# Nanobody replacements against an EF1B exchange domain

The target is the guanine nucleotide exchange domain-containing protein of translation elongation factor EF1B (beta/delta subunit), from the DPANN group: MGMAMAVYRIYPEENADLAQLVDEISKIDKVKSVQREPIAFGLEVIKVGILFDDKKDKPEETEEKIRSLAGVREMESLDVTLIS

The starting binder is a nanobody, numbered sequentially along its chain: QVQLQESGGGLVQAGGSLRLSCTYSGQTSGIEALGWFRQAPGKERETVATIKSRSGGTQYADAVKGRFTISRDNAKDTVYLEMNSLKPEDTAVYYCASFSILGPGNEETNWGQGTQVTVSS

Here is the predicted structure of the unmutated complex.
């Protein structure tokens, strides 16, 4: 079984409704965790984990769905780890 | 990096007013927020007020709400702290700071040298 976890940090637009954005990200297929995290100066980011089959799935498809949501300004990859 | 320089500190009587200024320069395009912080002798540094770079949204510590105002002049690359109804407990070194996001895992907080505010009773 070739399962992998990719972790991303989402930088929201300043006026985004973070509770709504978390809910929308949570509904995307393969998304397994979505957490708001404070970073500094009253700003928050969203940490997202996706679980995918590294031999069958292309994580870019899930990434594109996240990037396309209203309120997502920037998305960066933090880590990719095999879980088998 | 972002360079920050505070000015406007001094000695003022209780009930008085003071305006702090902070000019910032350098790699300013990555700034996400600016803020004023203060540290009294023997205490930890605490947040006073912050302002978000794009929206201008502000937040204030409870102790200063209604008395202090943070504002920004983008044309002059300057952030201000207007302090009214000053109390002896506002005595502290006041620091200007910026928070920048420059890329993946590349977050930066930059601090000014501080300006002393002393409120006498």

The site comprises target strand residues Y11, I39, A40, L43 and R73 to E76, with loop residues E14 to A16, F41 and G42. Initially, binder A33, F37, T50, A97, F99 and T109 gather around target F41, while CDR2 meets target E14.

All structures and binding effects here are computed, and none has been tested experimentally. Each mutant is built on the current lead, the best design so far.

## 1. G57R and P104A

Binder G57 in CDR2 has no steady contact; P104 in CDR3 rests against target E76. With G57R and P104A in place, the binder is predicted to match the current lead, which stays. R57 finds no steady partner, and A104 makes a backbone hydrogen bond to target E76, possibly offsetting the lost packing.

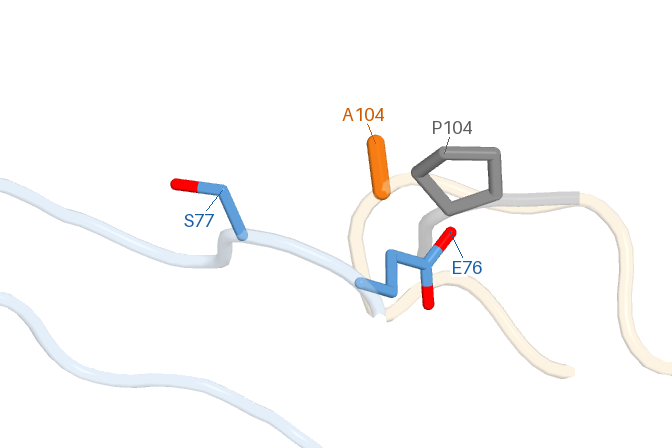
P104A beside target E76 and S77, with the old side chain gray, the new one orange and target residues blue. Dashes in these pictures mark polar contacts in a single prediction; the text follows the consensus of the predictions, so the two can differ.

## 2. E32D and T109E

Binder E32 in CDR1 forms a salt bridge with target R73 but lies near negatively charged target E14; T109 in CDR3 packs against target F41. The modelled interface with E32D and T109E is far better, and both replacements enter the current lead.

D32 keeps the bridge without the like-charge encounter, and E109 still meets target F41. Binder I101 gains a backbone hydrogen bond to target R73. The shorter acid plausibly relieves repulsion, though neither replacement is isolated.

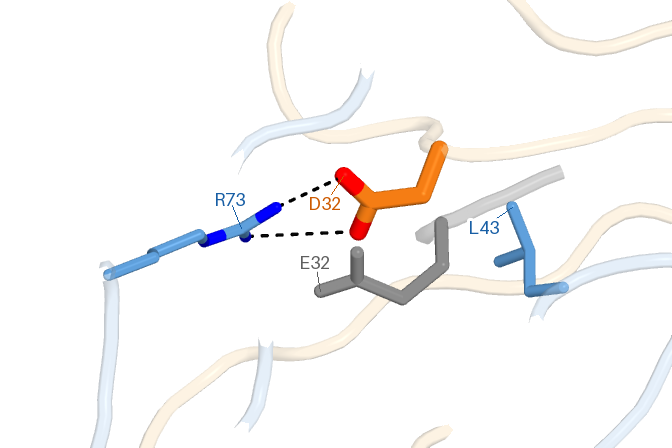
E32D beside target L43 and R73.

## 3. F99A and P104A

In CDR3, F99 covers target I39, A40, F41 and L43, while P104 lies against target E74 and E76. With F99A and P104A, predicted binding ends up far worse. A99 reaches only target F41, A104 grazes its partners, and binder E107 loses its bonds to target R9 and Y11. Reduced hydrophobic coverage may contribute in this background.

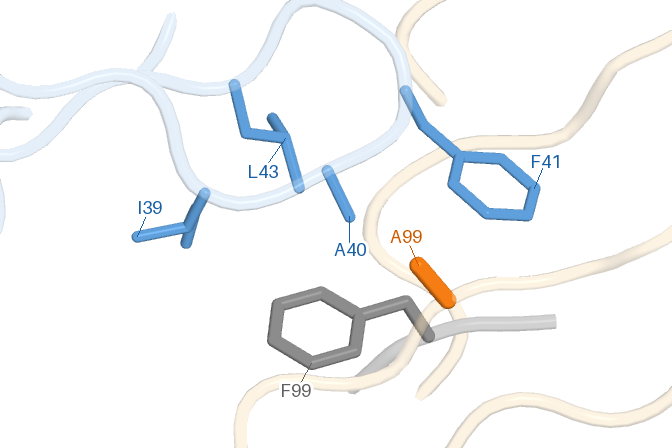
F99A beside target I39, A40, F41 and L43.

## 4. A33P and F99T

Binder A33 in CDR1 touches target F41 and L43, part of the patch under F99. The A33P/F99T mutant is predicted to perform far worse than the current lead. No reliable pose emerges, so contacts cannot explain this. Proline may strain the backbone, and threonine offers less nonpolar surface than phenylalanine.

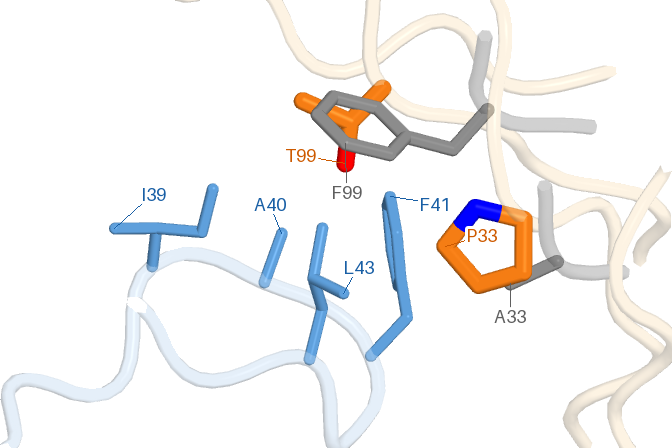
F99T and A33P with target I39, A40, F41 and L43.

## 5. K52G and G57R

In CDR2, K52 packs against target E14 and L43, while G57 has no steady partner. With K52G and G57R, the binder is predicted to outperform the current lead, and both are carried forward.

G52 grazes target E14, and R57 brushes target E14 and A16. Binder R54 and S55 now reach target N15, and G105 gains a backbone hydrogen bond to target Y11, although E107 loses its bridge to target R9. Removing lysine may let CDR2 settle against the target loop.

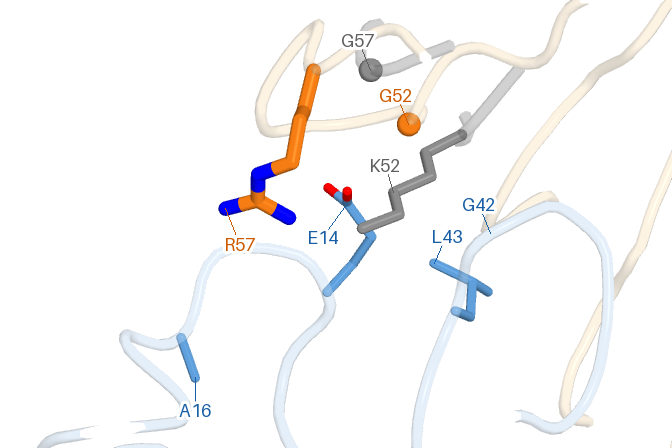
K52G and G57R with target E14, A16, G42 and L43.

## 6. S53N and F99A

Binder S53 in CDR2 skims target E14; F99 spans the hydrophobic patch. The modelled interface with S53N and F99A is about equal to that of the current lead, which stays.

N53 remains peripheral and A99 touches only target F41, but binder I101 reaches target I39 and D32 reaches target L43. Neighbors may compensate, although I101 also gained contacts in mutant 3. The cost of F99A evidently depends on context.

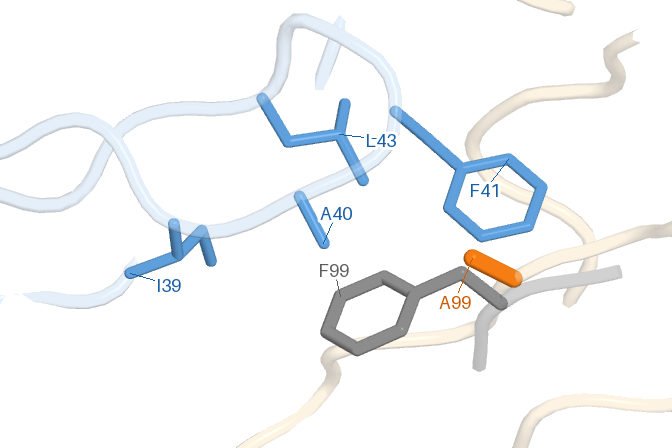
F99A beside target I39, A40, F41 and L43.

## 7. G52N and S98N

Binder G52 lightly contacts target E14, and S98 in CDR3 grazes target F41. With G52N and S98N, the binder is expected to bind far worse. N98 stays marginal. N52 hydrogen-bonds to target E14, but binder R54 loses its backbone bond there, and both R54 and S55 leave target N15. The added side chain may displace the loop.

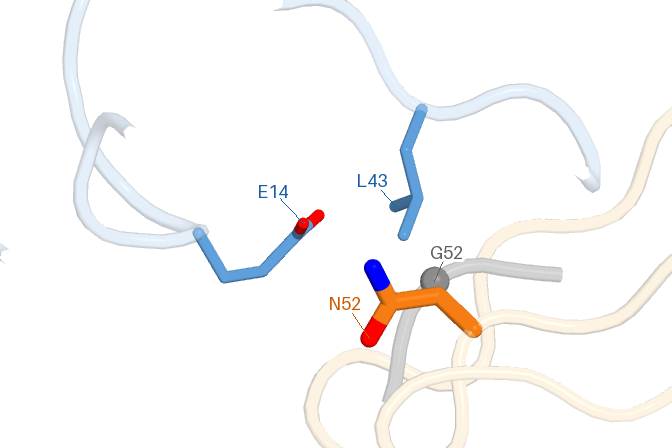
G52N beside target E14 and L43.

## 8. A97K and E109I

Binder A97 and E109, at either end of CDR3, both touch target F41. The A97K/E109I mutant performs worse than the current lead in the prediction. Both contacts persist, but hydrogen bonds from binder Q59 to target G42 and binder E107 to target Y11 disappear. Fitting a long, charged lysine beside the ring may shift the binder.

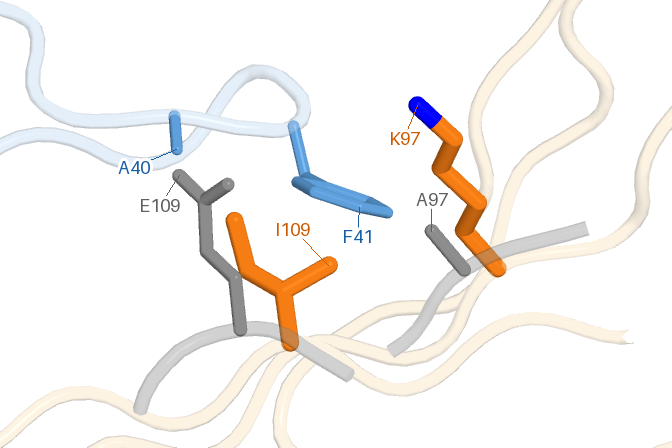
E109I and A97K with target A40 and F41.

## 9. A33F and S55I

Binder A33 meets target F41 and L43; S55 in CDR2 hydrogen-bonds to target E14 and rests against target N15. With A33F and S55I, the binder is predicted to fall far below the current lead. Its pose is uncertain, but phenylalanine could crowd the patch, and isoleucine lacks serine's hydrogen-bonding hydroxyl.

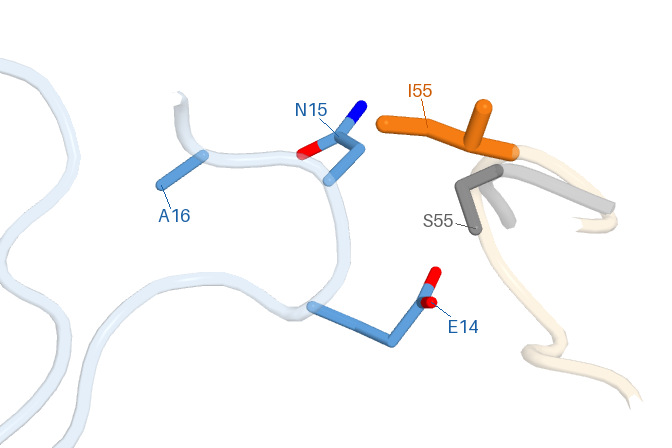
S55I laid onto the earlier design's pose, beside target E14, N15 and A16.

## 10. S55R and F99W

Binder S55 engages target E14 and N15, while F99 covers the patch around target F41. The computed interface with S55R and F99W is far worse, with no dependable pose. Arginine could complement glutamate and tryptophan remains aromatic, but either may be too large here.

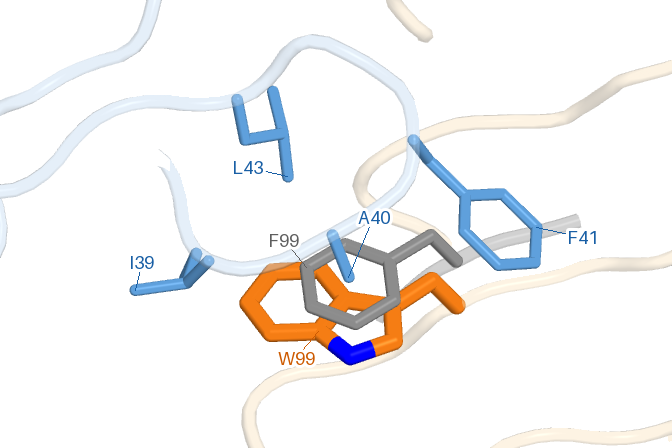
F99W with target I39, A40, F41 and L43.

## 11. D32H and E109W

Binder D32 pairs with target R73, and E109 borders target F41. With D32H and E109W, predicted binding ends up far worse, and the binder cannot be placed with confidence. Histidine lacks the negative charge for the salt bridge, and tryptophan adds bulk; either could be responsible.

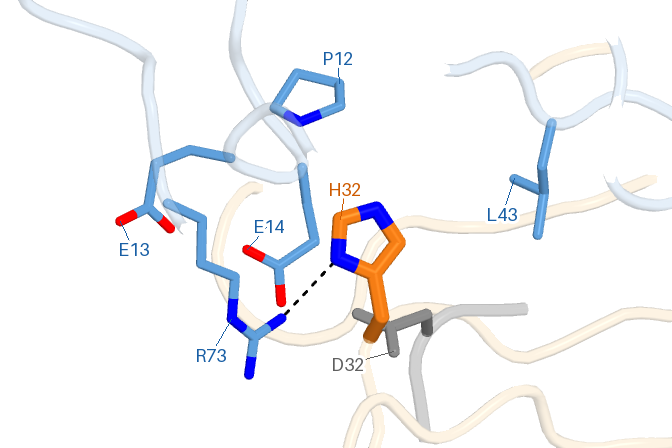
D32H with target P12, E13, E14, L43 and R73.

## 12. R57N and Q59T

In CDR2, R57 brushes target E14 and A16, while Q59 packs against target G42 and hydrogen-bonds to its backbone. The R57N/Q59T mutant is predicted to perform on par with the current lead, which stays. N57 has no steady partner and T59 only grazes target G42, suggesting these edge contacts contribute little.

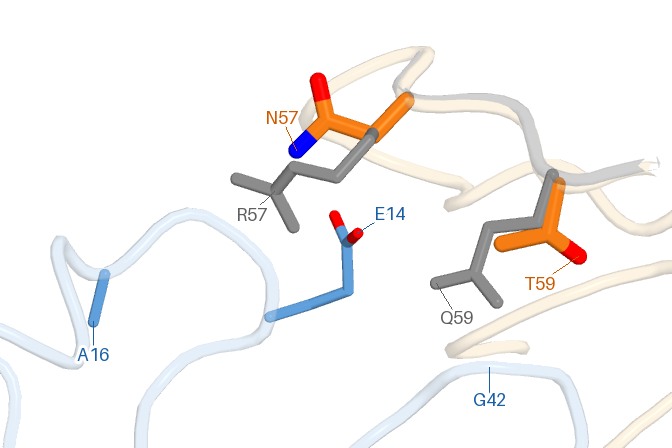
Q59T and R57N with target E14, A16 and G42.

## 13. R57Y and G105S

Binder R57 sits loosely beside target E14 and A16; G105 in CDR3 makes backbone hydrogen bonds to target Y11 and E76. With R57Y and G105S, the binder is expected to underperform the current lead by a wide margin. Y57 makes no steady contact, and S105 bonds only to target E76. Since position 57 tolerated other replacements, losing glycine's backbone freedom is the likelier cause.

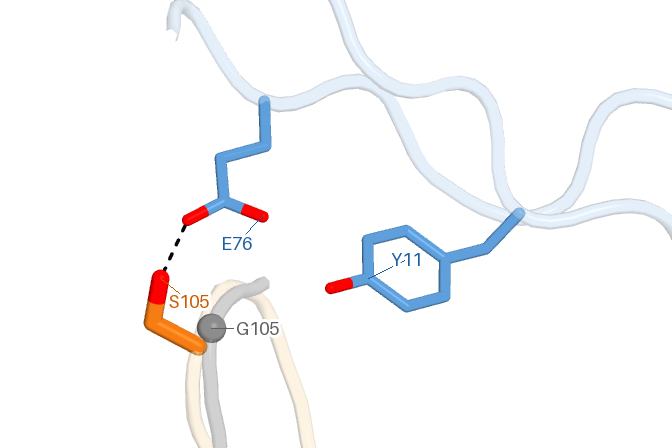
G105S beside target Y11 and E76.

## 14. G52L and S98A

Binder G52 and S98 lightly touch target E14 and F41, respectively. The modelled interface with G52L and S98A is far worse. A98 remains marginal, L52 packs against target E14 and L43, and binder R54 gains a salt bridge to target E14. Yet R54 and S55 again leave target N15, suggesting that filling position 52 unseats CDR2.

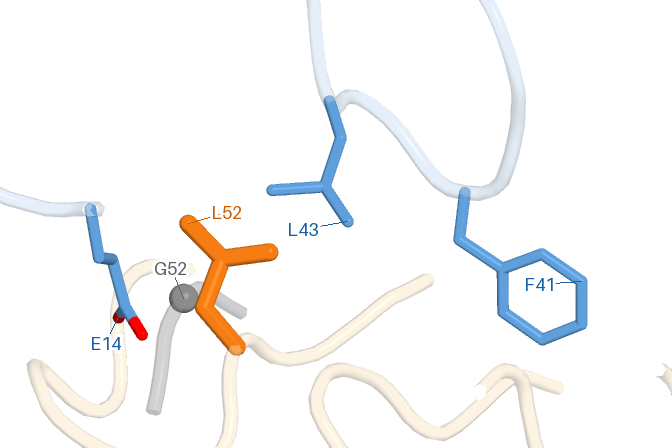
G52L beside target E14, F41 and L43.

## 15. S55T and E107P

Binder S55 engages target E14 and N15; E107 in CDR3 hydrogen-bonds to target Y11 and packs against target I39. With S55T and E107P, the binder is predicted to bind far worse. T55 preserves serine's bonds, although binder R54 leaves target N15. P107 has no steady contact and restricts the backbone, making it the stronger suspect.

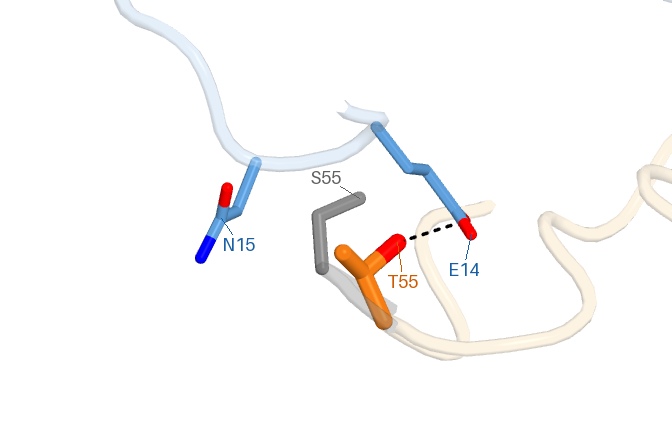
S55T beside target E14 and N15.

## 16. G52K and E107F

Binder G52 grazes target E14, while E107 meets target Y11 and I39. The G52K/E107F mutant is predicted to perform worse than the current lead. K52 packs against target L43, and F107 lies against target Y11 without the hydrogen bond. That loss may matter, as may restoring a side chain at position 52.

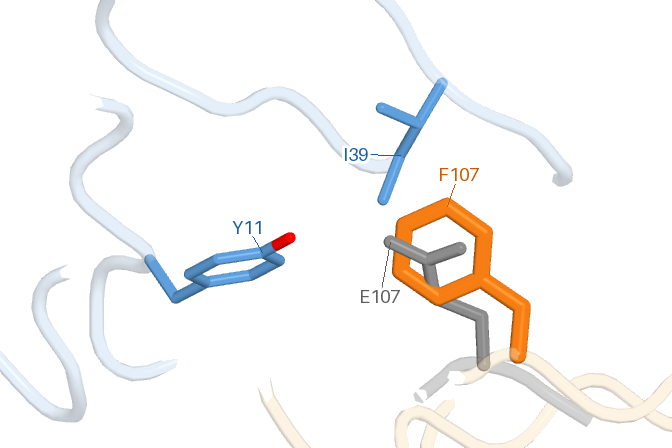
E107F beside target Y11 and I39.

## 17. A33L and S53Y

Binder A33 contacts target F41 and L43, and S53 skims target E14. With A33L and S53Y, predicted binding falls far short of the current lead. Y53 remains peripheral and L33 keeps alanine's partners, but binder T50 and A97 lose target F41. Leucine probably crowds its neighbors away from the ring.

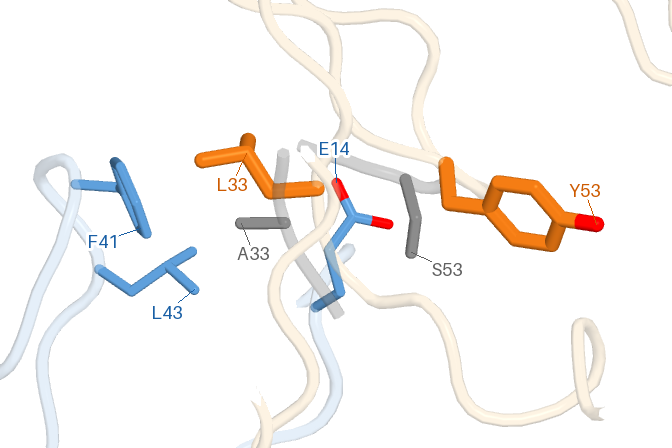
A33L and S53Y with target E14, F41 and L43.

## What the target favors

The best design is mutant 5, carrying E32D, K52G, G57R and T109E: QVQLQESGGGLVQAGGSLRLSCTYSGQTSGIDALGWFRQAPGKERETVATIGSRSGRTQYADAVKGRFTISRDNAKDTVYLEMNSLKPEDTAVYYCASFSILGPGNEEENWGQGTQVTVSS

It is predicted to bind far better than the start, with moderate confidence in the modelled interface.

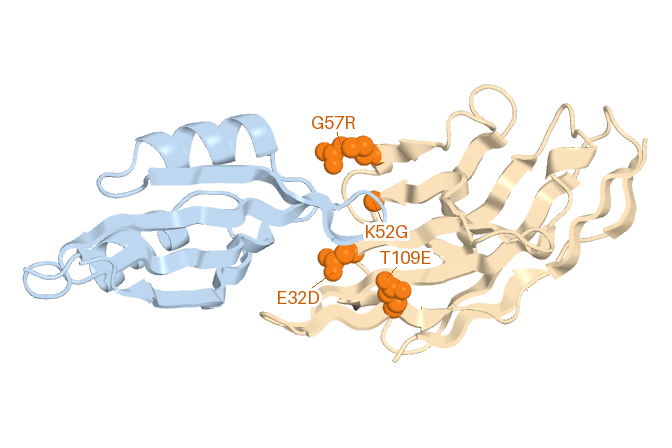
The final complex, with the target pale blue, the binder pale orange and side chains that differ from the start as orange spheres.

The predictions favor enclosing target F41 with binder A33, F37, T50, A97, F99 and E109, keeping positions 33 and 97 small. Phenylalanine at 99 covers the wider hydrophobic patch, although alanine is tolerated in one background.

Around this core, they favor a short acid at binder 32 for target R73, and glycine at 52 so that R54 and the small, polar S55 can meet target E14 and N15. Binder G105 supplies backbone bonds to target Y11 and E76, and E107 adds a polar contact with target Y11. Binder positions 57 and 59 appear more permissive.

Since every replacement came paired, these preferences remain inferences. They argue against extra bulk around target F41, side chains at binder 52 or 105, and proline at binder 33 or 107.